# Nanobody substitutions against a Nocardioides YdhG-like domain-containing protein

Target, the YdhG-like protein: MTEVEAYLETLAQADADIIRGYYTRALELVPEAIPARKYGMAALAYRDRGLVAIVVRAHGFSLCPFGSAPIERAAWLLGGLPTSSGAVRFTADRLIPPAAFDQMVLDSREGIDARLTRS

Starting nanobody: QLQLVESGGGLVQAGGSMRLSCAASGFISIDVSGWHRQAPGKQRELVAKIFDSMTYYDDSVKGRFTISRDNTKNTVYLQMNSLKVEDTAVYYCAAEVISGDGSERYWGQGTQVTVSS

In silico complex, binder last:
């Protein structure tokens, strides 16, 4: 059982299904991603770095693309969903738009590749 | 002691079907299982992978190939249907064991799949 499945088993089925749907899409975009634990969160990792994590909060979900730049660049696609420097918050009634999700995941991957290529 | 052994490859006509198996021995657990392939003159590419309830397929095989895992036999399968000549390659089983923040990947020796027209 991976860290991702272990976390999802702690959730209500409806919440787990939402997170699985997003992780399935992330795997389509970044086939090399694998399940991991990053900063105490179940996550998908790419090249041993956090790619994306989605966790349940008191009032919905929080998506972390492991960097502020993916969030900032996607802001015009988020339709006013609340953000911080490290997360986008959403609910079952107000999901992250597909285009915003795709862009944040791909930008997270690009940031990882750029950082590792320069080293 | 850790070993992955592929089987089930061979010669098949286009449009035919074939099932590859990958038996794992010496592993306590495997977190991610996958199939890769390498055609002559090309780089090894990911074909399919599975972990828990999640699967991934390369676009070139979607709808034709199915990955599955039997945890009681510690074996992963690739069912290949509607085979095309361009599916001709050496197919490699991969297993990833995740510990801490890292992972270790292990490879099998490969099995040849040849699709004739």
């Amino acid at each position: 059982m991976t860290e991702v499945e272990a976390y999802l088993e702690t959730l209500a089925q409806a919440d787990a299904d939402i997170i699985r749907g997003y992780y399935t899409r992330a795997l389509e975009l970044v086939p090399e991603a694998i399940p991991a634990r990053k900063y105490g969160m179940a996550a998908l990792a790419y090249r041993d770095r956090g790619l994306v994590a989605i966790v349940v909060r008191a009032h919905g979900f929080s998506l972390c693309p492991f960097g502020s730049a993916p969030i900032e660049r996607a802001a015009w696609l988020l339709g006013g969903l609340p953000t911080s420097s490290g997360a986008v918050r959403f609910t079952a009634d107000r999901l992250i738009p597909p285009a915003a999700f795709d862009q944040m995941v791909l930008d997270s991957r690009e940031g990882i590749d750029a950082r590792l290529t320069r080293s | 002691q850790l070993q992955l052994v592929e089987s089930g490859g061979g010669l098949v006509q286009a449009g035919g079907s074939m099932r590859l198996s990958c038996a794992a021995s010496g592993f306590i657990s495997i977190d991610v299982s996958g199939w890769h392939r390498q055609a002559p003159g090309k780089q090894r590419e990911l074909v399919a992978k599975i972990f828990d309830s999640m699967t991934y397929y390369d676009d070139s095989v979607k709808g034709r190939f199915t990955i599955s895992r039997d945890n009681t036999k510690n074996t992963v399968y690739l069912q290949m249907n509607s085979l095309k000549v361009e599916d001709t390659a050496v197919y490699y089983c991969a297993a990833e064991v995740i510990s801490g923040d890292g992972s270790e990947r292990y490879w099998g020796q490969g099995t040849q799949v040849t699709v004739s027209s």

The site spanned the target's N-terminus, a helical face including Arg20, Tyr23, Leu27 and Glu28, and the loop and strand from Pro31 to Pro35. The nanobody's CDR2 supplied most of the starting contacts.

All structures and binding outcomes here were computed, and none was measured. Numbering runs sequentially along each chain, without an antibody scheme, and residues belong to the binder unless assigned to the target.

## Trial 1: K49M + F51L

In CDR2, Lys49 hydrogen-bonded to the backbone of target Pro31 and Ala33, while Phe51 lay against target Thr2, Leu27 and Pro35. All told, the variant was predicted to bind far more weakly than the starting design. It had no reliable placement on the target. Losing lysine's hydrogen-bond donor, the aromatic ring or both could explain this.

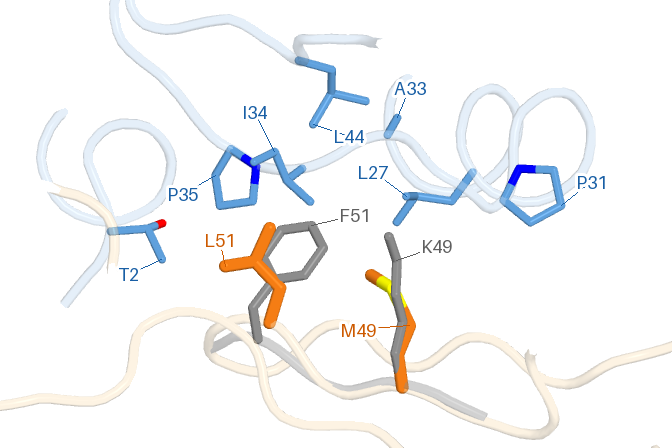
K49M + F51L laid onto the earlier pose near target Leu27, Pro31, Ala33 and Pro35, with old side chains gray, new ones orange and target residues blue. Each close-up shows one of several predicted models, with close polar atoms joined by dashes; a bond that most other predictions lack is treated as absent in the text.

## Trial 2: I28T + E96Y

Ile28 in CDR1 had no persistent target contact, and Glu96 in CDR3 grazed target Ile34. Predicted binding was stronger than that of the starting design, and this variant became the current lead. Neither new residue made a steady contact, so the contacts left the gain unexplained.

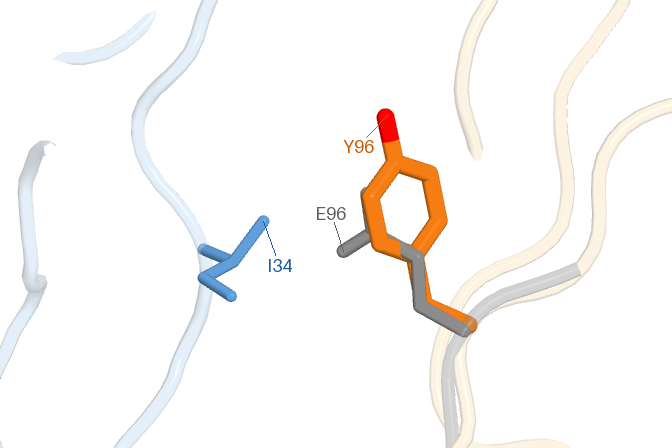
E96Y beside target Ile34.

## Trial 3: K49H + D52N

Lys49 bonded to the target backbone. Asp52 in CDR2 hydrogen-bonded to target Thr2, at both backbone and side chain, and rested against the like-charged target Glu5. Versus the current lead, the variant was predicted to be much the weaker binder. No dependable pose emerged. Histidine may have lacked lysine's reach, and any relief of repulsion at position 52 was apparently insufficient.

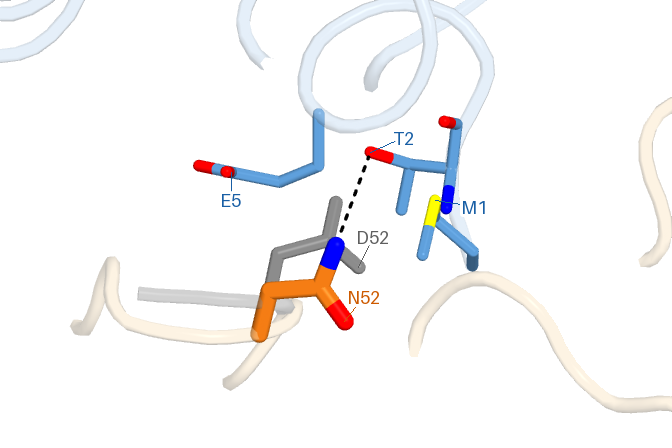
D52N beside target Met1, Thr2 and Glu5.

## Trial 4: D52T + Y56V

Asp52 held target Thr2, and Tyr56 in CDR2 covered target Leu27, Glu28 and Pro31. Next to the current lead, the variant bound far worse in the prediction. Its placement was uncertain. The small, branched replacements plausibly reproduced neither aspartate's hydrogen bonds nor tyrosine's broad surface.

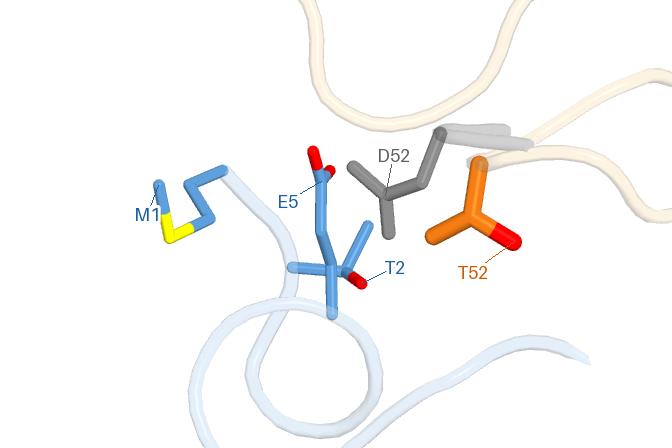
D52T beside target Met1, Thr2 and Glu5.

## Trial 5: Y56D + S103A

Tyr56 lay across target Leu27, Glu28 and Pro31, whereas Ser103 in CDR3 only brushed target Ile34. In short, predicted binding was far worse than the current lead's. The variant found no convincing pose. Aspartate would remove the ring's packing and put a negative charge near target Glu28, making Y56D the likelier cause.

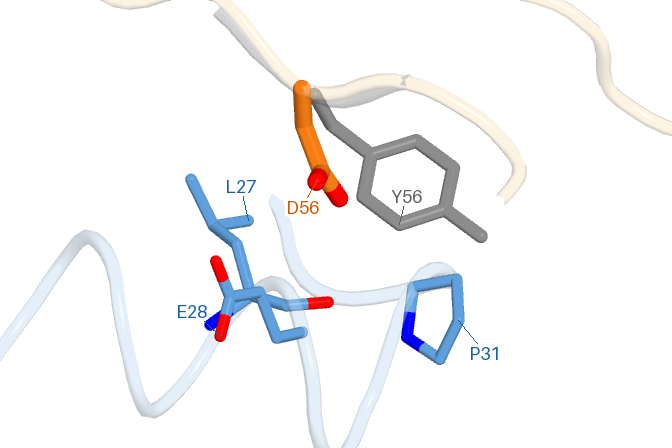
Y56D laid onto the earlier pose, with target Leu27, Glu28 and Pro31.

## Trial 6: K49R + S53T

Lys49 bonded to the backbone of target Pro31 and Ala33, and Ser53 in CDR2 hydrogen-bonded to target Arg20. Overall, the variant was predicted to bind far more weakly than the current lead. No trustworthy complex formed, although the charge and hydroxyl were both preserved. Side-chain shape therefore seemed to matter at one or both positions.

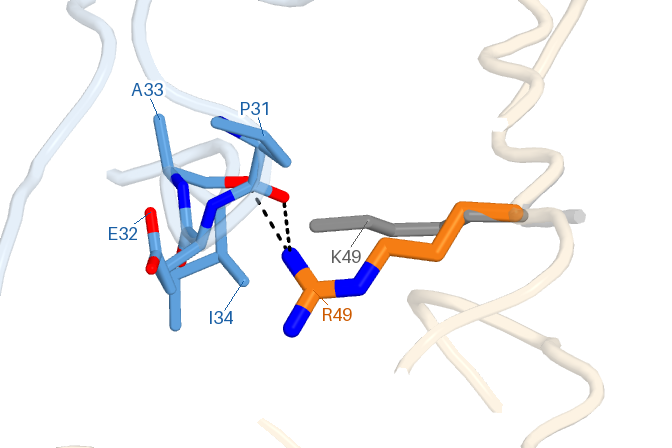
K49R beside target Pro31 through Ile34.

## Trial 7: F51I + D101Y

Phe51 sat among target Thr2, Leu27 and Pro35, and Asp101 in CDR3 lightly touched target Asp48. Computed binding was much weaker than that of the current lead. The pose was unresolved. Branched isoleucine may have fitted poorly where a flat ring had lain, though D101Y could also have contributed.

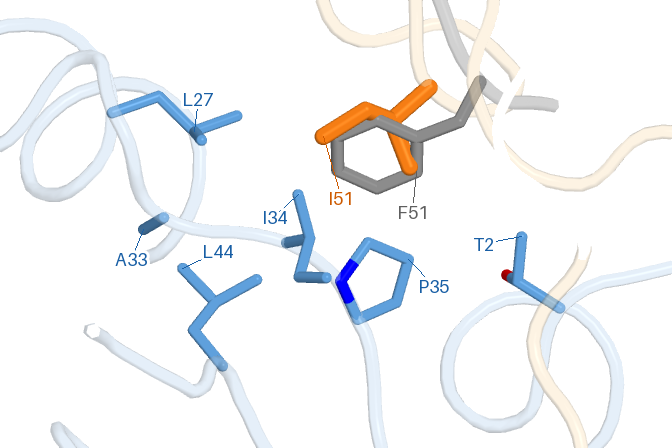
F51I near target Thr2, Leu27, Pro35 and Leu44.

## Trial 8: S53A + S103R

Ser53 hydrogen-bonded to target Arg20, and Ser103 skimmed target Ile34. Against the current lead, the variant was expected to be the weaker binder. Ala53 had no steady contact, and Arg103 only grazed target Ile34, Arg47 and Asp48. The lost hydrogen bond probably went uncompensated.

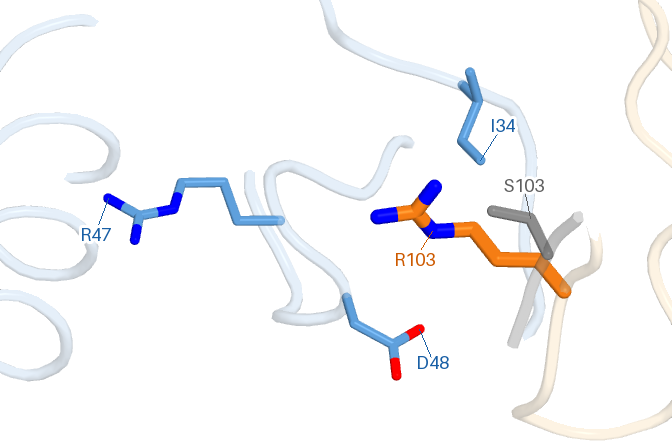
S103R beside target Ile34, Arg47 and Asp48.

## Trial 9: D31K + I98W

Asp31 in CDR1 brushed target Met1 and Thr2, while Ile98 in CDR3 rested on target Ile34 and Pro35. The variant was modelled as binding about as well as the current lead and was not carried forward.

Lys31 formed a salt bridge with target Glu3, packed against target Thr2 and Pro35, and bonded to that proline's backbone. Trp98 hydrogen-bonded to target Glu3 but lost isoleucine's packing. Elsewhere, Val32 reached target Ile34, and Asp101 made a backbone-to-backbone hydrogen bond with target Arg37. The lost packing and the cost of stripping water from polar groups may have cancelled these gains.

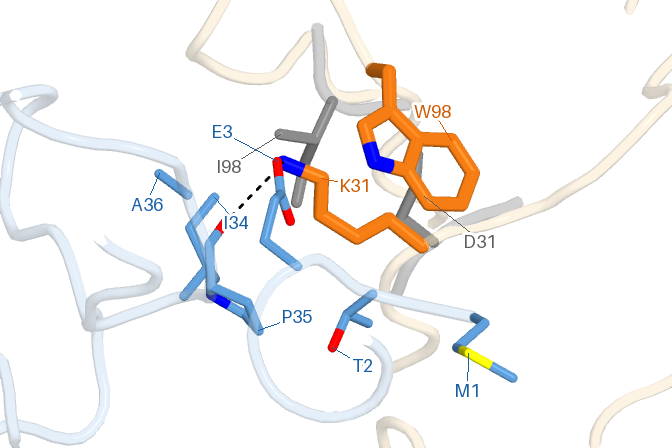
D31K + I98W near target Thr2, Glu3, Ile34 and Pro35.

## Trial 10: K49Q + S53I

Lys49 engaged the backbone of target Pro31 and Ala33, and Ser53 engaged target Arg20. Put briefly, the binding prediction was far worse than for the current lead. No binding mode was well supported. Glutamine is a shorter, uncharged donor and isoleucine has no hydroxyl, so both polar attachments may have suffered.

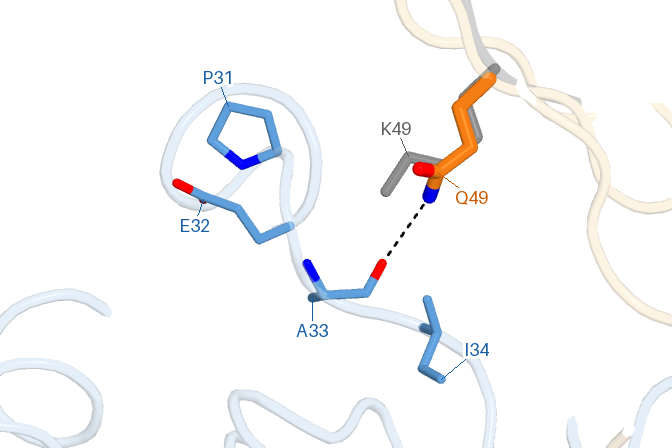
K49Q beside target Pro31 through Ile34.

## Trial 11: K49Y + G102Y

Lys49 donated hydrogen bonds to the target loop, and Gly102 in CDR3 just reached target Asp48. Taken together, the substitutions were predicted to weaken binding greatly relative to the current lead. The variant could not be placed reliably. A rigid ring was probably a poor substitute for lysine's flexible chain and amine, although bulk at position 102 might also have mattered.

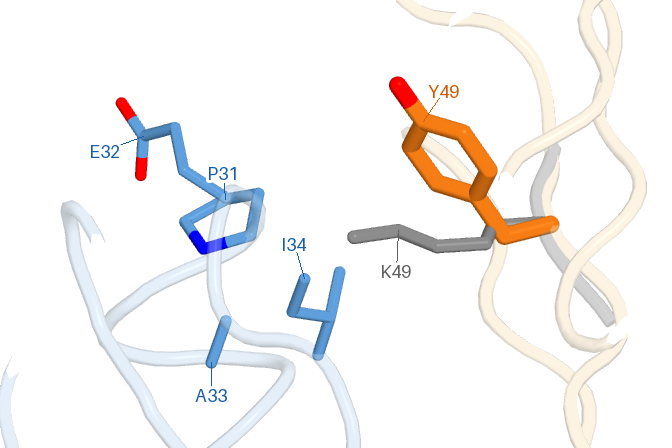
K49Y laid onto the earlier pose, with target Pro31 through Ile34.

## Trial 12: Y56I + G102I

Tyr56 covered target Leu27, Glu28 and Pro31, and Gly102 grazed target Asp48. Modelled binding was far weaker than that of the current lead. The geometry of the complex was uncertain. If position 56 was responsible, hydrophobicity alone could not replace tyrosine, consistent with the earlier valine variant.

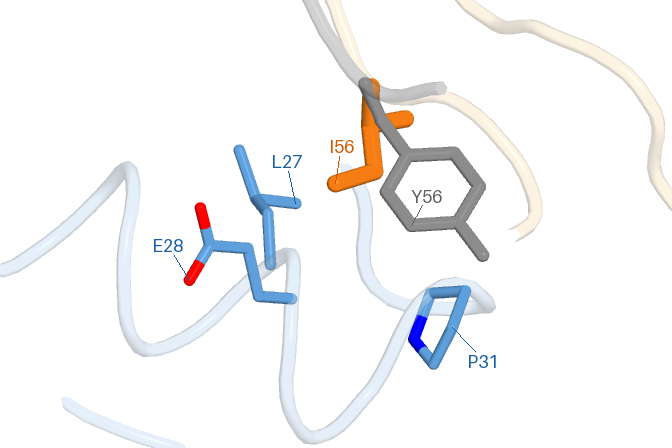
Y56I beside target Leu27, Glu28 and Pro31.

## Trial 13: I30F + G102K

Ile30 in CDR1 had no lasting target contact, and Gly102 brushed target Asp48. Versus the current lead, the variant was predicted to be the stronger binder, and both substitutions were kept.

Phe30 made no steady contact, and Lys102 only grazed target Asp48. Elsewhere, Asp31 gained packing on target Met1 and a hydrogen bond to its backbone, and the Ser103 backbone bonded to target Asp48, while Met54 lost its packing on target Tyr23. The benefit may have come from loop adjustments or from positive charge near target Asp48.

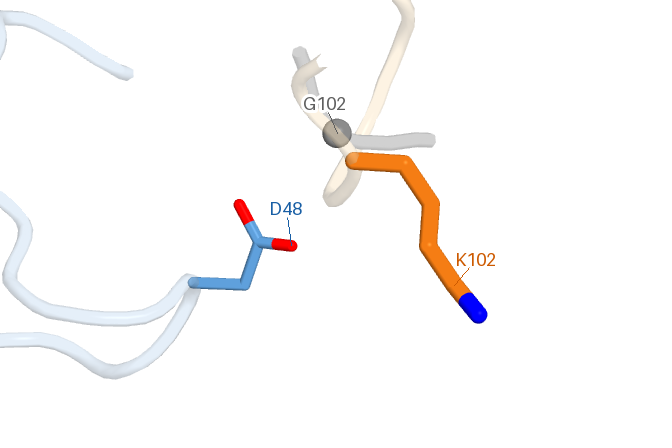
G102K beside target Asp48.

## Trial 14: V32S + D52T

Val32 in CDR1 leaned on target Ile34 and Pro35, and Asp52 bonded to target Thr2. Next to the current lead, the variant was computed to bind far worse. It lacked a credible pose. Serine would offer less nonpolar surface to the target strand, and threonine may again have failed to replace the carboxylate.

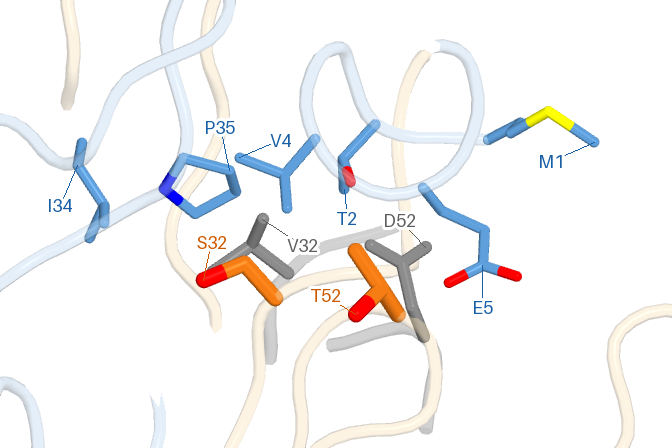
V32S + D52T near target Thr2, Glu5, Ile34 and Pro35.

## Trial 15: F51Y + D52H

Phe51 contacted target Thr2, Leu27 and Pro35, and Asp52 contacted target Thr2 and Glu5. In sum, expected binding was far worse than the current lead's. No clear pose was found. An added hydroxyl in a largely nonpolar spot, or disrupted hydrogen bonds to target Thr2, could have been responsible.

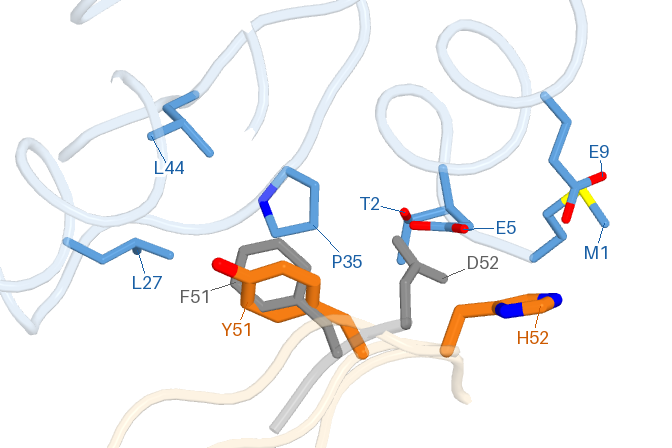
F51Y + D52H near target Thr2, Glu5, Leu27 and Pro35.

## Trial 16: M54F + S99T

Met54 in CDR2 lay against target Arg20 and Leu27, and Ser99 in CDR3 had no steady contact. All told, the variant was predicted to bind more strongly than the current lead, which it replaced.

Phe54 kept methionine's contacts and added target Val4, Leu8 and Tyr23, while Thr99 remained unengaged. The ring probably filled a hydrophobic patch between the target's helices more completely, although M54F was not tested alone.

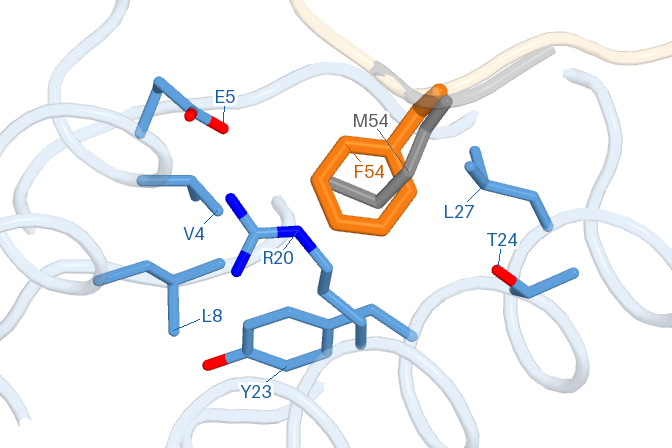
M54F among target Val4, Leu8, Arg20, Tyr23 and Leu27.

## Trial 17: D52Y + S103R

Asp52 bonded to target Thr2, and Ser103 by now hydrogen-bonded to target Asp48 through both backbone and side chain. Predicted binding was far weaker than that of the current lead. The variant had no dependable placement. Tyrosine may have crowded the target's N-terminus, while arginine removed the hydroxyl that had engaged target Asp48.

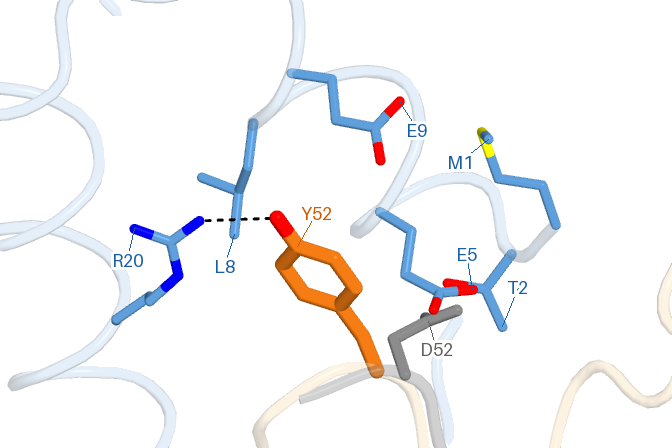
D52Y near target Met1, Thr2, Glu5 and Leu8.

## The final design

The best design came from trial 16 and carried I28T + I30F + M54F + E96Y + S99T + G102K. It was predicted to bind far better than the start, with a confidently modelled interface in which Tyr96 now packed against target Ile34.

Final sequence: QLQLVESGGGLVQAGGSMRLSCAASGFTSFDVSGWHRQAPGKQRELVAKIFDSFTYYDDSVKGRFTISRDNTKNTVYLQMNSLKVEDTAVYYCAAYVITGDKSERYWGQGTQVTVSS

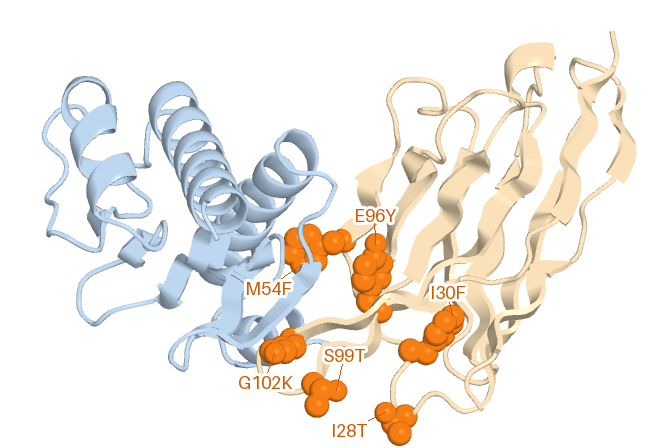
The final complex, with the target pale blue, the binder pale orange and side chains that differ from the start as orange spheres.

## What this target wanted

The predictions favored an interface carried by CDR2. Its polar anchors were Lys49 for the backbone of target Pro31 and Ala33, Asp52 for target Thr2 despite nearby target Glu5, and the small hydroxyl of Ser53 for target Arg20. Aromatic side chains supplied the packing: Phe51 on target Leu27 and Pro35, Phe54 between the helices, and Tyr56 on target Glu28 and Pro31. Around this core, the favored design kept nonpolar Val32 and Ile98 on the target strand, with Lys102 and Ser103 near target Asp48.

The predictions argued against replacing Lys49, Phe51, Asp52 or Tyr56, even conservatively, since every such variant fared far worse. Substitutions always came in pairs, so individual roles remained inferences. Predicted gains came when those residues and Ser53 were preserved while the periphery changed or position 54 gained a ring.